Mutating a minibinder against a TfuA-like protein

The target is a TfuA-like protein from Rhodospirillales.

Target sequence: MKIIFVGPSLHRDLAFLRRRQDDIVWAGPARCGDIARAARSGVTAIALVDGLFDQSAAPWHKEVLYALSLGLPVAGGASMGALRAAECAAFGMTGIGTIYQRYASGEIVDDAEVAQLHAPEELNYLPLTEPLVNVEPTLSLLDRQGAVHAATVQSLAAAARQIHYSERTYAEMIRRSADLDPEEAQTAGEWLQSNAVDQKRMDALEVLDWLRAQPDREPSPAHAWDFQETTQWMQLLHAVKSE

Starting binder sequence: SAEQFAINKVKLVLIQIKRQGIKISREDLFRVVDKWARDWGYDPDLHLEALEKILEYPDDFGVRIKLV

Computed backbone of the complex, before any changes:
């Protein structure tokens, strides 16, 4: 059995993808403790795509290091998984996709780049807002196609960076862009409805492909680093074991 | 205001329900919004009040969904 932590990044595909696979546990966005728990569950590989962005609820990167210390293959991409992969690559976590590569190169740094508000599981984790990692390639495509003036693209990009992730929609970006020609605003709005780039989805599908390719066998630990057991870690591990 | 914040967030949920053609009962929608508000650390009473207002006056808020 293999496990993937995913929600909004594959919201369009979850129902279809779940029917296809017998050997994959489909978990929602990861919470603190979930990766450590998965590492003890007998799974043979872990894929991290989505996680909760609440500071106290977010999965801790040390849980990834714990799974790696047990010899489990762990990959990440698309969303929180991309950030965790950049943080943990030196310890053997596999990073996958364009968003991961942007974190790994230092082009983007903090979780604000992948943050978005989404609906709960009962509503298929529908994205409610747009993450910068989707907005930026979308605006780059808009610029390349020349459907609006470059100044319009620049105004939308500035608005996107000023809007908090919990409020960022393409409609709000247009509304907050200063002095847009009304015809340019209408053209951009119509274009975005059909042409928005979903980088998280593309990267998440690559992470899933990696997970499907993993051998279904027991982990074999081999690494050149020592896992550090801090007081905070031992408290988390104790809580996980007591379940 | 806190009330306007709740209205804006509940509108985001309802807009996506409409866009995706999701079929949901009134009872389930209220339960889901309550759980969602708690999960994100929002005030659930304000968000359920916002939901009730939007459902009662959909034209005033610019979003209308069909409940099952």
């Amino acid at each position: 059995m293999k496990i993937i932590f995913v929600g909004p990044s594959l919201h369009r595909d979850l129902a279809f993808l779940r029917r296809r696979q017998d050997d994959i546990v489909w978990a929602g966005p990861a919470r603190c403790g979930d990766i450590a728990r998965a590492a003890r569950s007998g799974v043979t590989a872990i894929a991290l795509v989505d996680g909760l962005f609440d500071q106290s609820a977010a999965p801790w990167h040390k849980e990834v290091l714990y799974a790696l210390s047990l010899g489990l293959p762990v990959a990440g991409g698309a969303s929180m998984g991309a950030l965790r992969a950049a943080e943990c690559a030196a310890f053997g976590m596999t990073g996958i996709g364009t968003i991961y590569q942007r974190y790994a190169s230092g082009e983007i740094v903090d979780d604000a780049e992948v943050a978005q508000l989404h609906a709960p599981e009962e509503l298929n984790y529908l994205p409610l807002t747009e993450p910068l990692v989707n907005v930026e390639p979308t605006l780059s495509l808009l610029d390349r196609q020349g459907a609006v003036h470059a100044a319009t693209v620049q105004s939308l990009a500035a608005a996107a960076r000023q809007i908090h992730y919990s409020e960022r929609t393409y409609a709000e970006m247009i509304r907050r862009s200063a002095d847009l020609d009304p015809e340019e605003a209408q053209t951009a709005g119509e274009w975005l409805q059909s042409n928005a780039v979903d980088q998280k989805r593309m990267d998440a599908l690559e992470v899933l492909d990696w997970l499907r390719a993993q051998p279904d066998r027991e982990p074999s630990p081999a690494h050149a680093w020592d896992f550090q057991e801090t007081t905070q870690w031992m408290q988390l591990l104790h809580a996980v074991k007591s379940e | 205001s806190a009330e306007q914040f709740a209205i804006n967030k509940v509108k985001l949920v309802l807009i996506q329900i409409k866009r995706q053609g999701i079929k949901i009962s009134r009872e389930d929608l209220f339960r889901v919004v309550d759980k969602w508000a708690r999960d994100w650390g929002y005030d659930p009473d304000l968000h359920l009040e916002a939901l009730e207002k939007i459902l009662e006056y959909p034209d005033d808020f610019g979003v209308r969904i069909k409940l099952v």

All structures and binding changes here come from computed predictions of each variant's interface, not from measurements.

1. What do V32E and K35A, both in the binder's second helix, do to binding? Result: Predicted affinity decreases sharply. In the parent, the best design so far, V32 rests against target P120, E122 and L123, while K35 only grazes the first two. The variant has no reliable bound pose, perhaps because glutamate puts a negative charge beside nonpolar side chains and the target's acidic E122.

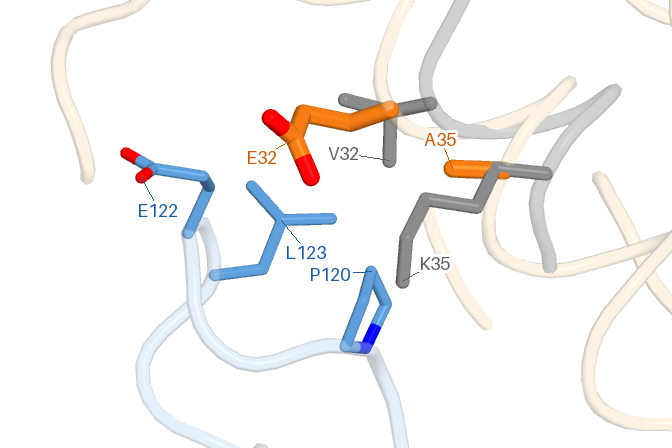
Binder V32E and K35A near target P120, E122 and L123, with old side chains gray, new ones orange and target residues blue. The close-ups each come from a single predicted structure, whose polar contacts are dashed; only those that persist from model to model count as bonds in the text.

2. How does the binder fare with Q16I in helix 1 and W40M in helix 2? Result: Predicted binding is much weaker. The parent's Q16 lies against target L126 and L128, and its W40 against target L117 and H118. The variant cannot be placed confidently. Losing tryptophan's broad ring may matter, but either mutation could be responsible.

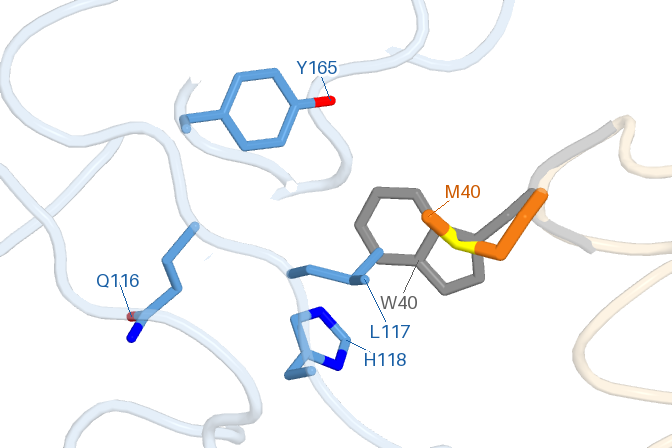
Binder W40M, overlaid on the parent's pose, near target L117 and H118.

3. What follows from W36F in helix 2 and Y42F in the loop after it? Result: Predicted affinity increases greatly, and this variant becomes the parent. Binder F36 still meets target L117, P120 and L128, but gives up tryptophan's contact with A119 and hydrogen bond to the H118 backbone. Binder F42 and K35 now settle against target L117 and P120, respectively. A smaller ring at 36 may let the helix seat better, though the two mutations' effects are not separated.

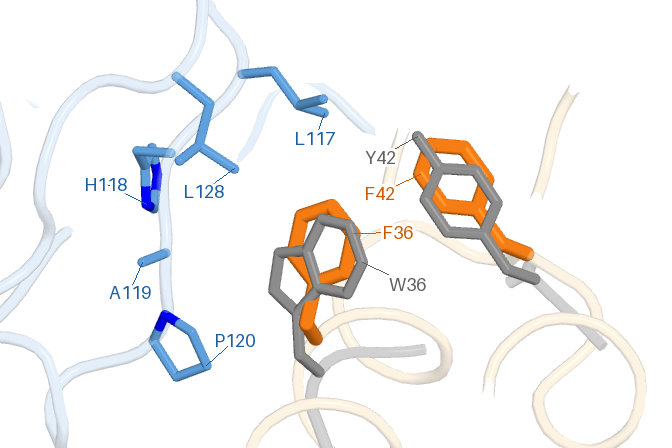
Binder W36F and Y42F with target L117, H118, A119, P120 and L128.

4. What if the binder takes Q20K in helix 1 and I24V in the following loop? Result: Predicted affinity drops steeply. Binder K20 contacts target L126 as glutamine does, and V24 loses only a glancing touch on target L123. These contacts do not explain so large a loss.

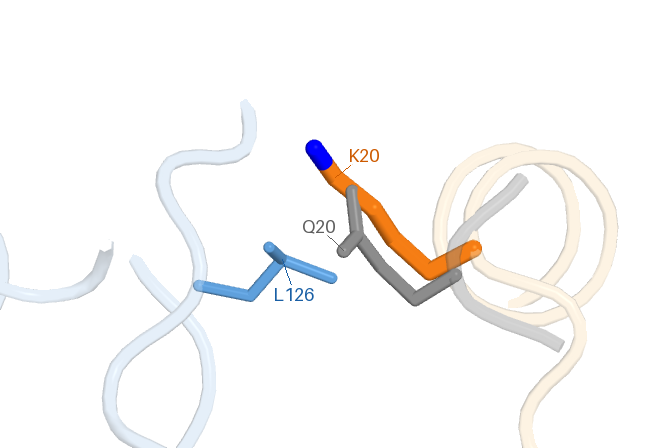
Binder Q20K beside target L126.

5. How do V32K and K35N in helix 2 compare with the parent? Result: Predicted binding is far weaker, with no dependable pose. The parent's V32 contacts target P120 and L123, and its K35 contacts target P120 and E122. Both charges at binder position 32 have now accompanied large losses, suggesting a need for a nonpolar side chain, although both variants also remove K35.

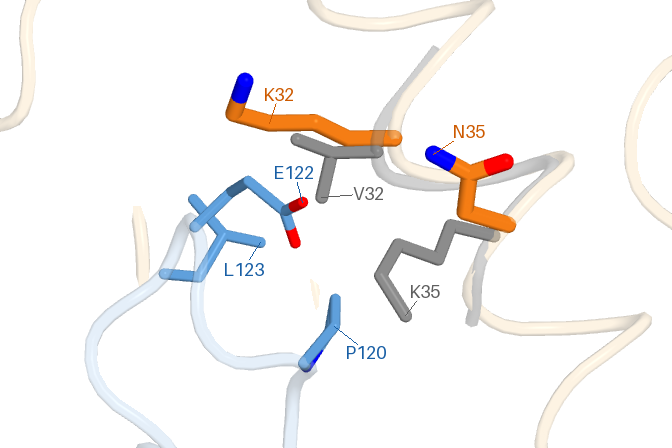
Binder V32K and K35N near target P120, E122 and L123.

6. What is the effect of K9V in helix 1 with V32N in helix 2? Result: Predicted affinity decreases. Binder V9 keeps target L117 but loses lysine's contact and backbone hydrogen bond with S166. Binder N32 keeps target L123 but loses P120. New contacts from binder F5 to target S166 and binder F36 to target H118 apparently cannot replace lysine's reach and valine's nonpolar surface.

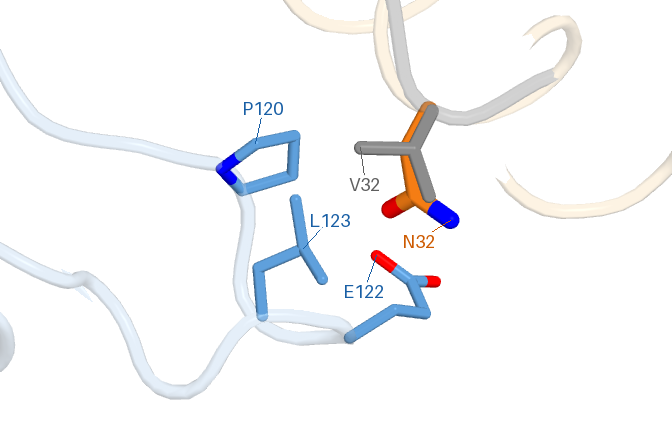
Binder V32N near target P120, E122 and L123.

7. Where do F36W and W40Q, a turn apart in helix 2, leave the design? Result: Binding is predicted to be much weaker. Both new residues hydrogen-bond to the backbone of target H118, but binder positions 13 and 36 lose target L128, and position 40 loses target L117. Binder Q20 also leaves target L126. Hydrogen bonding seems a poor substitute for this packing against leucines.

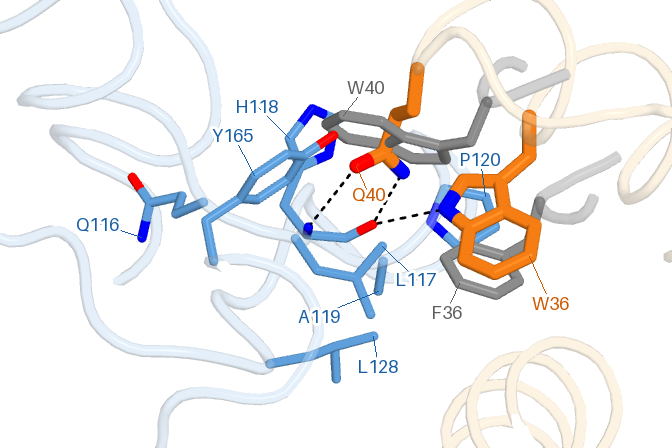
Binder F36W and W40Q with target L117, H118, P120 and L128.

8. What happens with Q20E in helix 1 and W40Y in helix 2? Result: Predicted binding is weaker. Binder E20 still touches target L126. Binder Y40 keeps target L117 and hydrogen-bonds to Q116 and H118, while binder K35 trades packing for a salt bridge with target E122. The added polar contacts may not repay the loss of tryptophan's packing against target H118, or the new charge near a leucine may be costly.

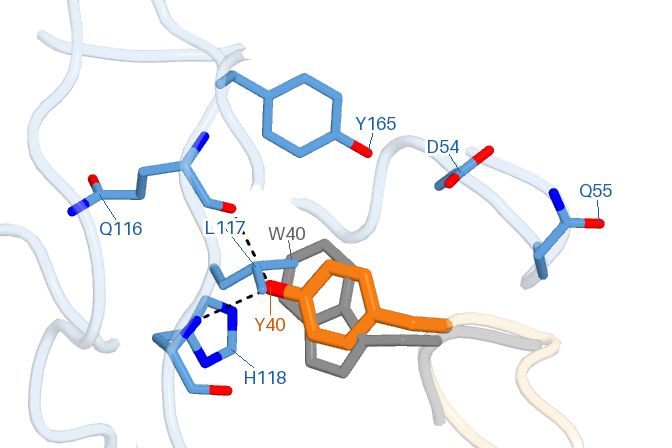
Binder W40Y near target Q116, L117, H118 and Y165.

9. Does pairing I17L in helix 1 with the loop mutation F42I change anything? Result: Predicted affinity falls. Binder L17 still meets target L123, but binder I22 loses that contact, and I42 no longer holds target L117. An aromatic ring at binder position 42 may offer reach that isoleucine lacks.

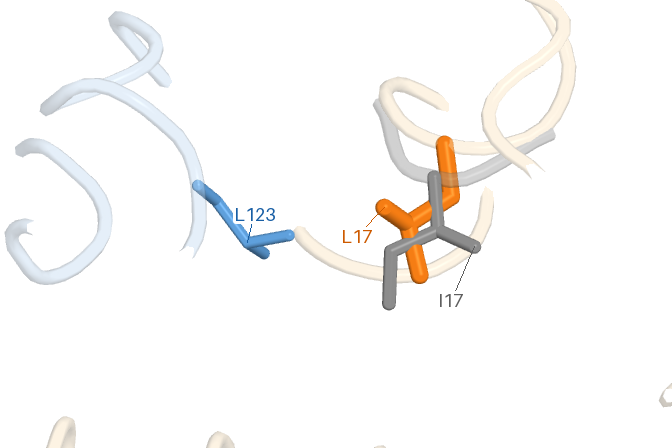
Binder I17L beside target L123.

10. What about L12I and I17M, both in helix 1? Result: Predicted affinity is essentially unchanged, and the parent stays. Binder I12 rests on target L128, which leucine only skims, and M17 keeps target L123. Binder K9 gains a salt bridge to target E167, while binder I22 loses target L123. These nonpolar replacements appear tolerated, at least together.

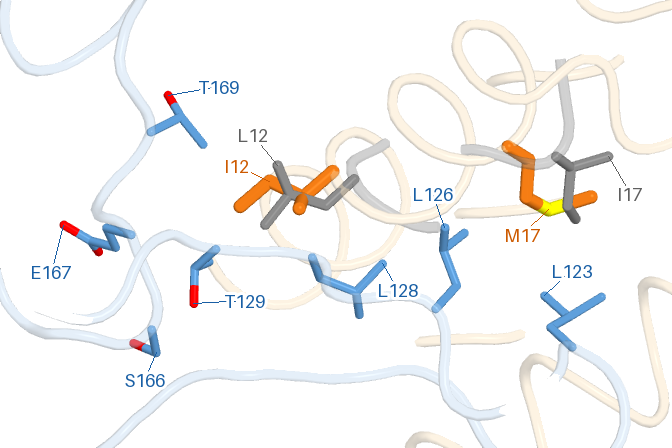
Binder L12I and I17M near target L123, L128, S166 and E167.

11. How does the design respond to Q16F and Q20I in helix 1? Result: Predicted binding weakens greatly, and no confident placement emerges. Both of the parent's glutamines lie against target L126, and Q16 also reaches target L128. Nonpolar replacements might seem suited to leucines, so the parent's contacts offer no clear explanation.

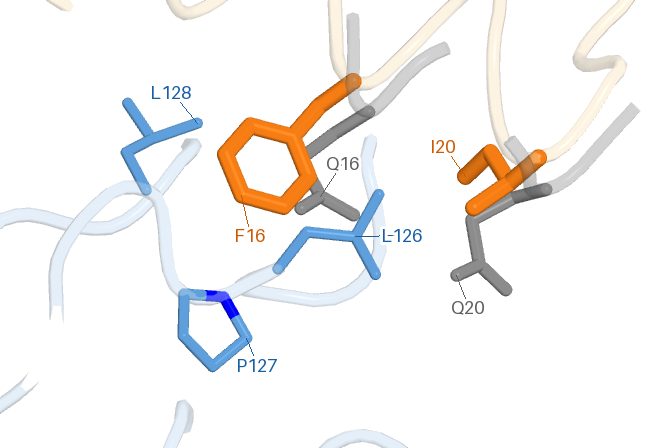
Binder Q16F and Q20I near target L126, P127 and L128.

12. What comes of I17E in helix 1 and D39E in helix 2? Result: There is a large decrease in predicted affinity, with no trustworthy pose. The parent's I17 sits against target L123, whereas its D39 scarcely reaches target P120. Placing a charge against leucine is the likelier cause, since D39E only lengthens an already acidic side chain.

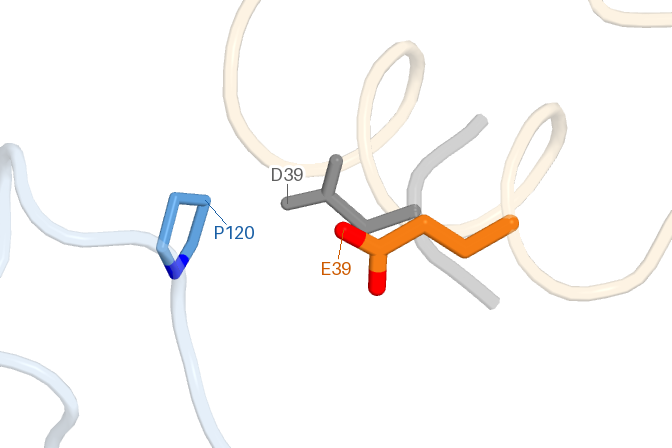
Binder D39E, overlaid on the parent's pose, beside target P120.

13. What do the loop mutation I24W and the helix 2 mutation K35F bring? Result: Predicted binding is far weaker. In the parent, I24 brushes target L123 and K35 lies along target P120 and E122. Bulky rings may crowd the interface or disturb the binder's fold, but the variant's pose is too uncertain to tell.

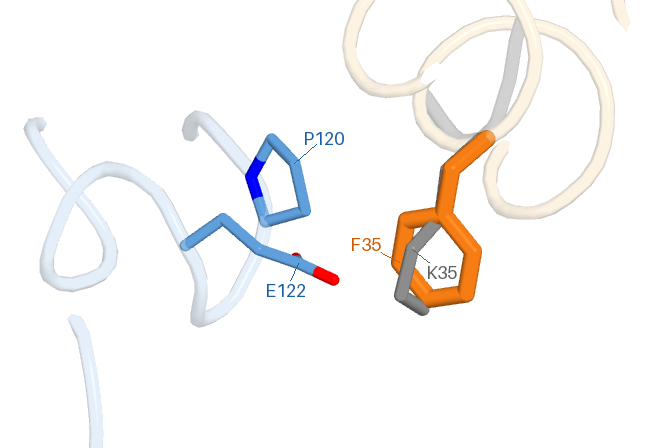
Binder K35F near target P120 and E122.

14. How does I15T in helix 1 fare alongside the loop mutation F42Y? Result: Predicted binding is stronger, and this variant becomes the parent. Binder position 15 makes no lasting target contact before or after, and the restored Y42 meets target L117 as phenylalanine does. The contacts do not account for the gain or show which mutation supplies it.

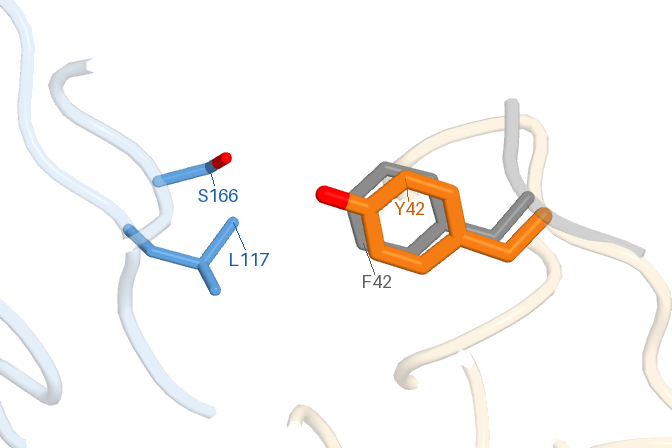
Binder F42Y near target L117 and S166.

15. What is the outcome of L12H in helix 1 with K35N in helix 2? Result: Predicted affinity decreases greatly. Where leucine only grazes the target, binder H12 hydrogen-bonds to target E167 and the S166 backbone, while binder K9 loses its own bond to that backbone. Binder N35 keeps target P120 and swaps packing against E122 for a hydrogen bond. The new bonds may be worth less than the lysine interactions they replace.

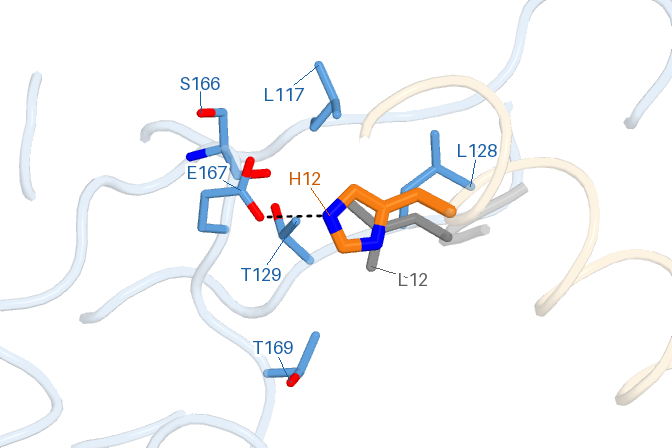
Binder L12H near target L117, L128, S166 and E167.

16. What changes with R19Q in helix 1 and D28L in helix 2? Result: Predicted affinity holds about level, so the parent is kept. Binder position 19 has no stable target contact either way. Binder L28 gains a contact with target E122, and binder K35 switches from packing to a salt bridge there. Lost contacts from binder I22 to target L123 and binder F36 to target P120 may offset these gains.

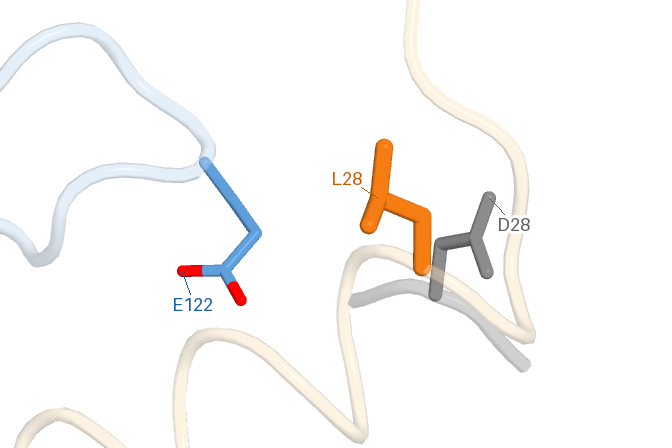
Binder D28L beside target E122.

The best design is variant 14, which differs from the start by I15T and W36F. Its interface is confidently modelled, and its predicted binding is far stronger than the starting binder's.

Final binder sequence: SAEQFAINKVKLVLTQIKRQGIKISREDLFRVVDKFARDWGYDPDLHLEALEKILEYPDDFGVRIKLV

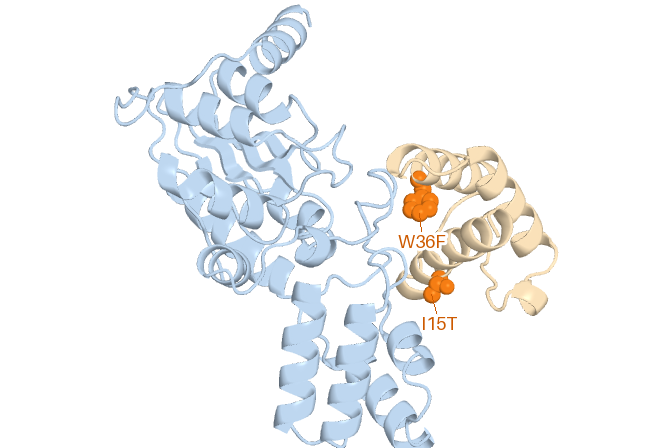
The final complex, with the target pale blue, the binder pale orange, and the side chains from I15T and W36F as orange spheres.

Against this target, the predictions favor a binder that covers the nonpolar loop residues L117, P120, L123, L126 and L128. Because the mutations come in pairs, preferences at single positions are inferences. In and just after binder helix 2, the favored set is a small nonpolar V32, a long K35 along target P120 and E122, phenylalanine at 36, tryptophan at 40 for both packing and a backbone hydrogen bond to target H118, and an aromatic ring at 42. In binder helix 1, it is K9 reaching the backbone of target S166, nonpolar residues at 13 and 17, and glutamines at 16 and 20, with I22 in the next loop touching target L123.

The predictions argue against charged or polar residues at binder position 32, an acid at 17, replacing K35 or W40, and exchanging the two glutamines for hydrophobic side chains. They also disfavor gaining hydrogen bonds at the expense of existing packing.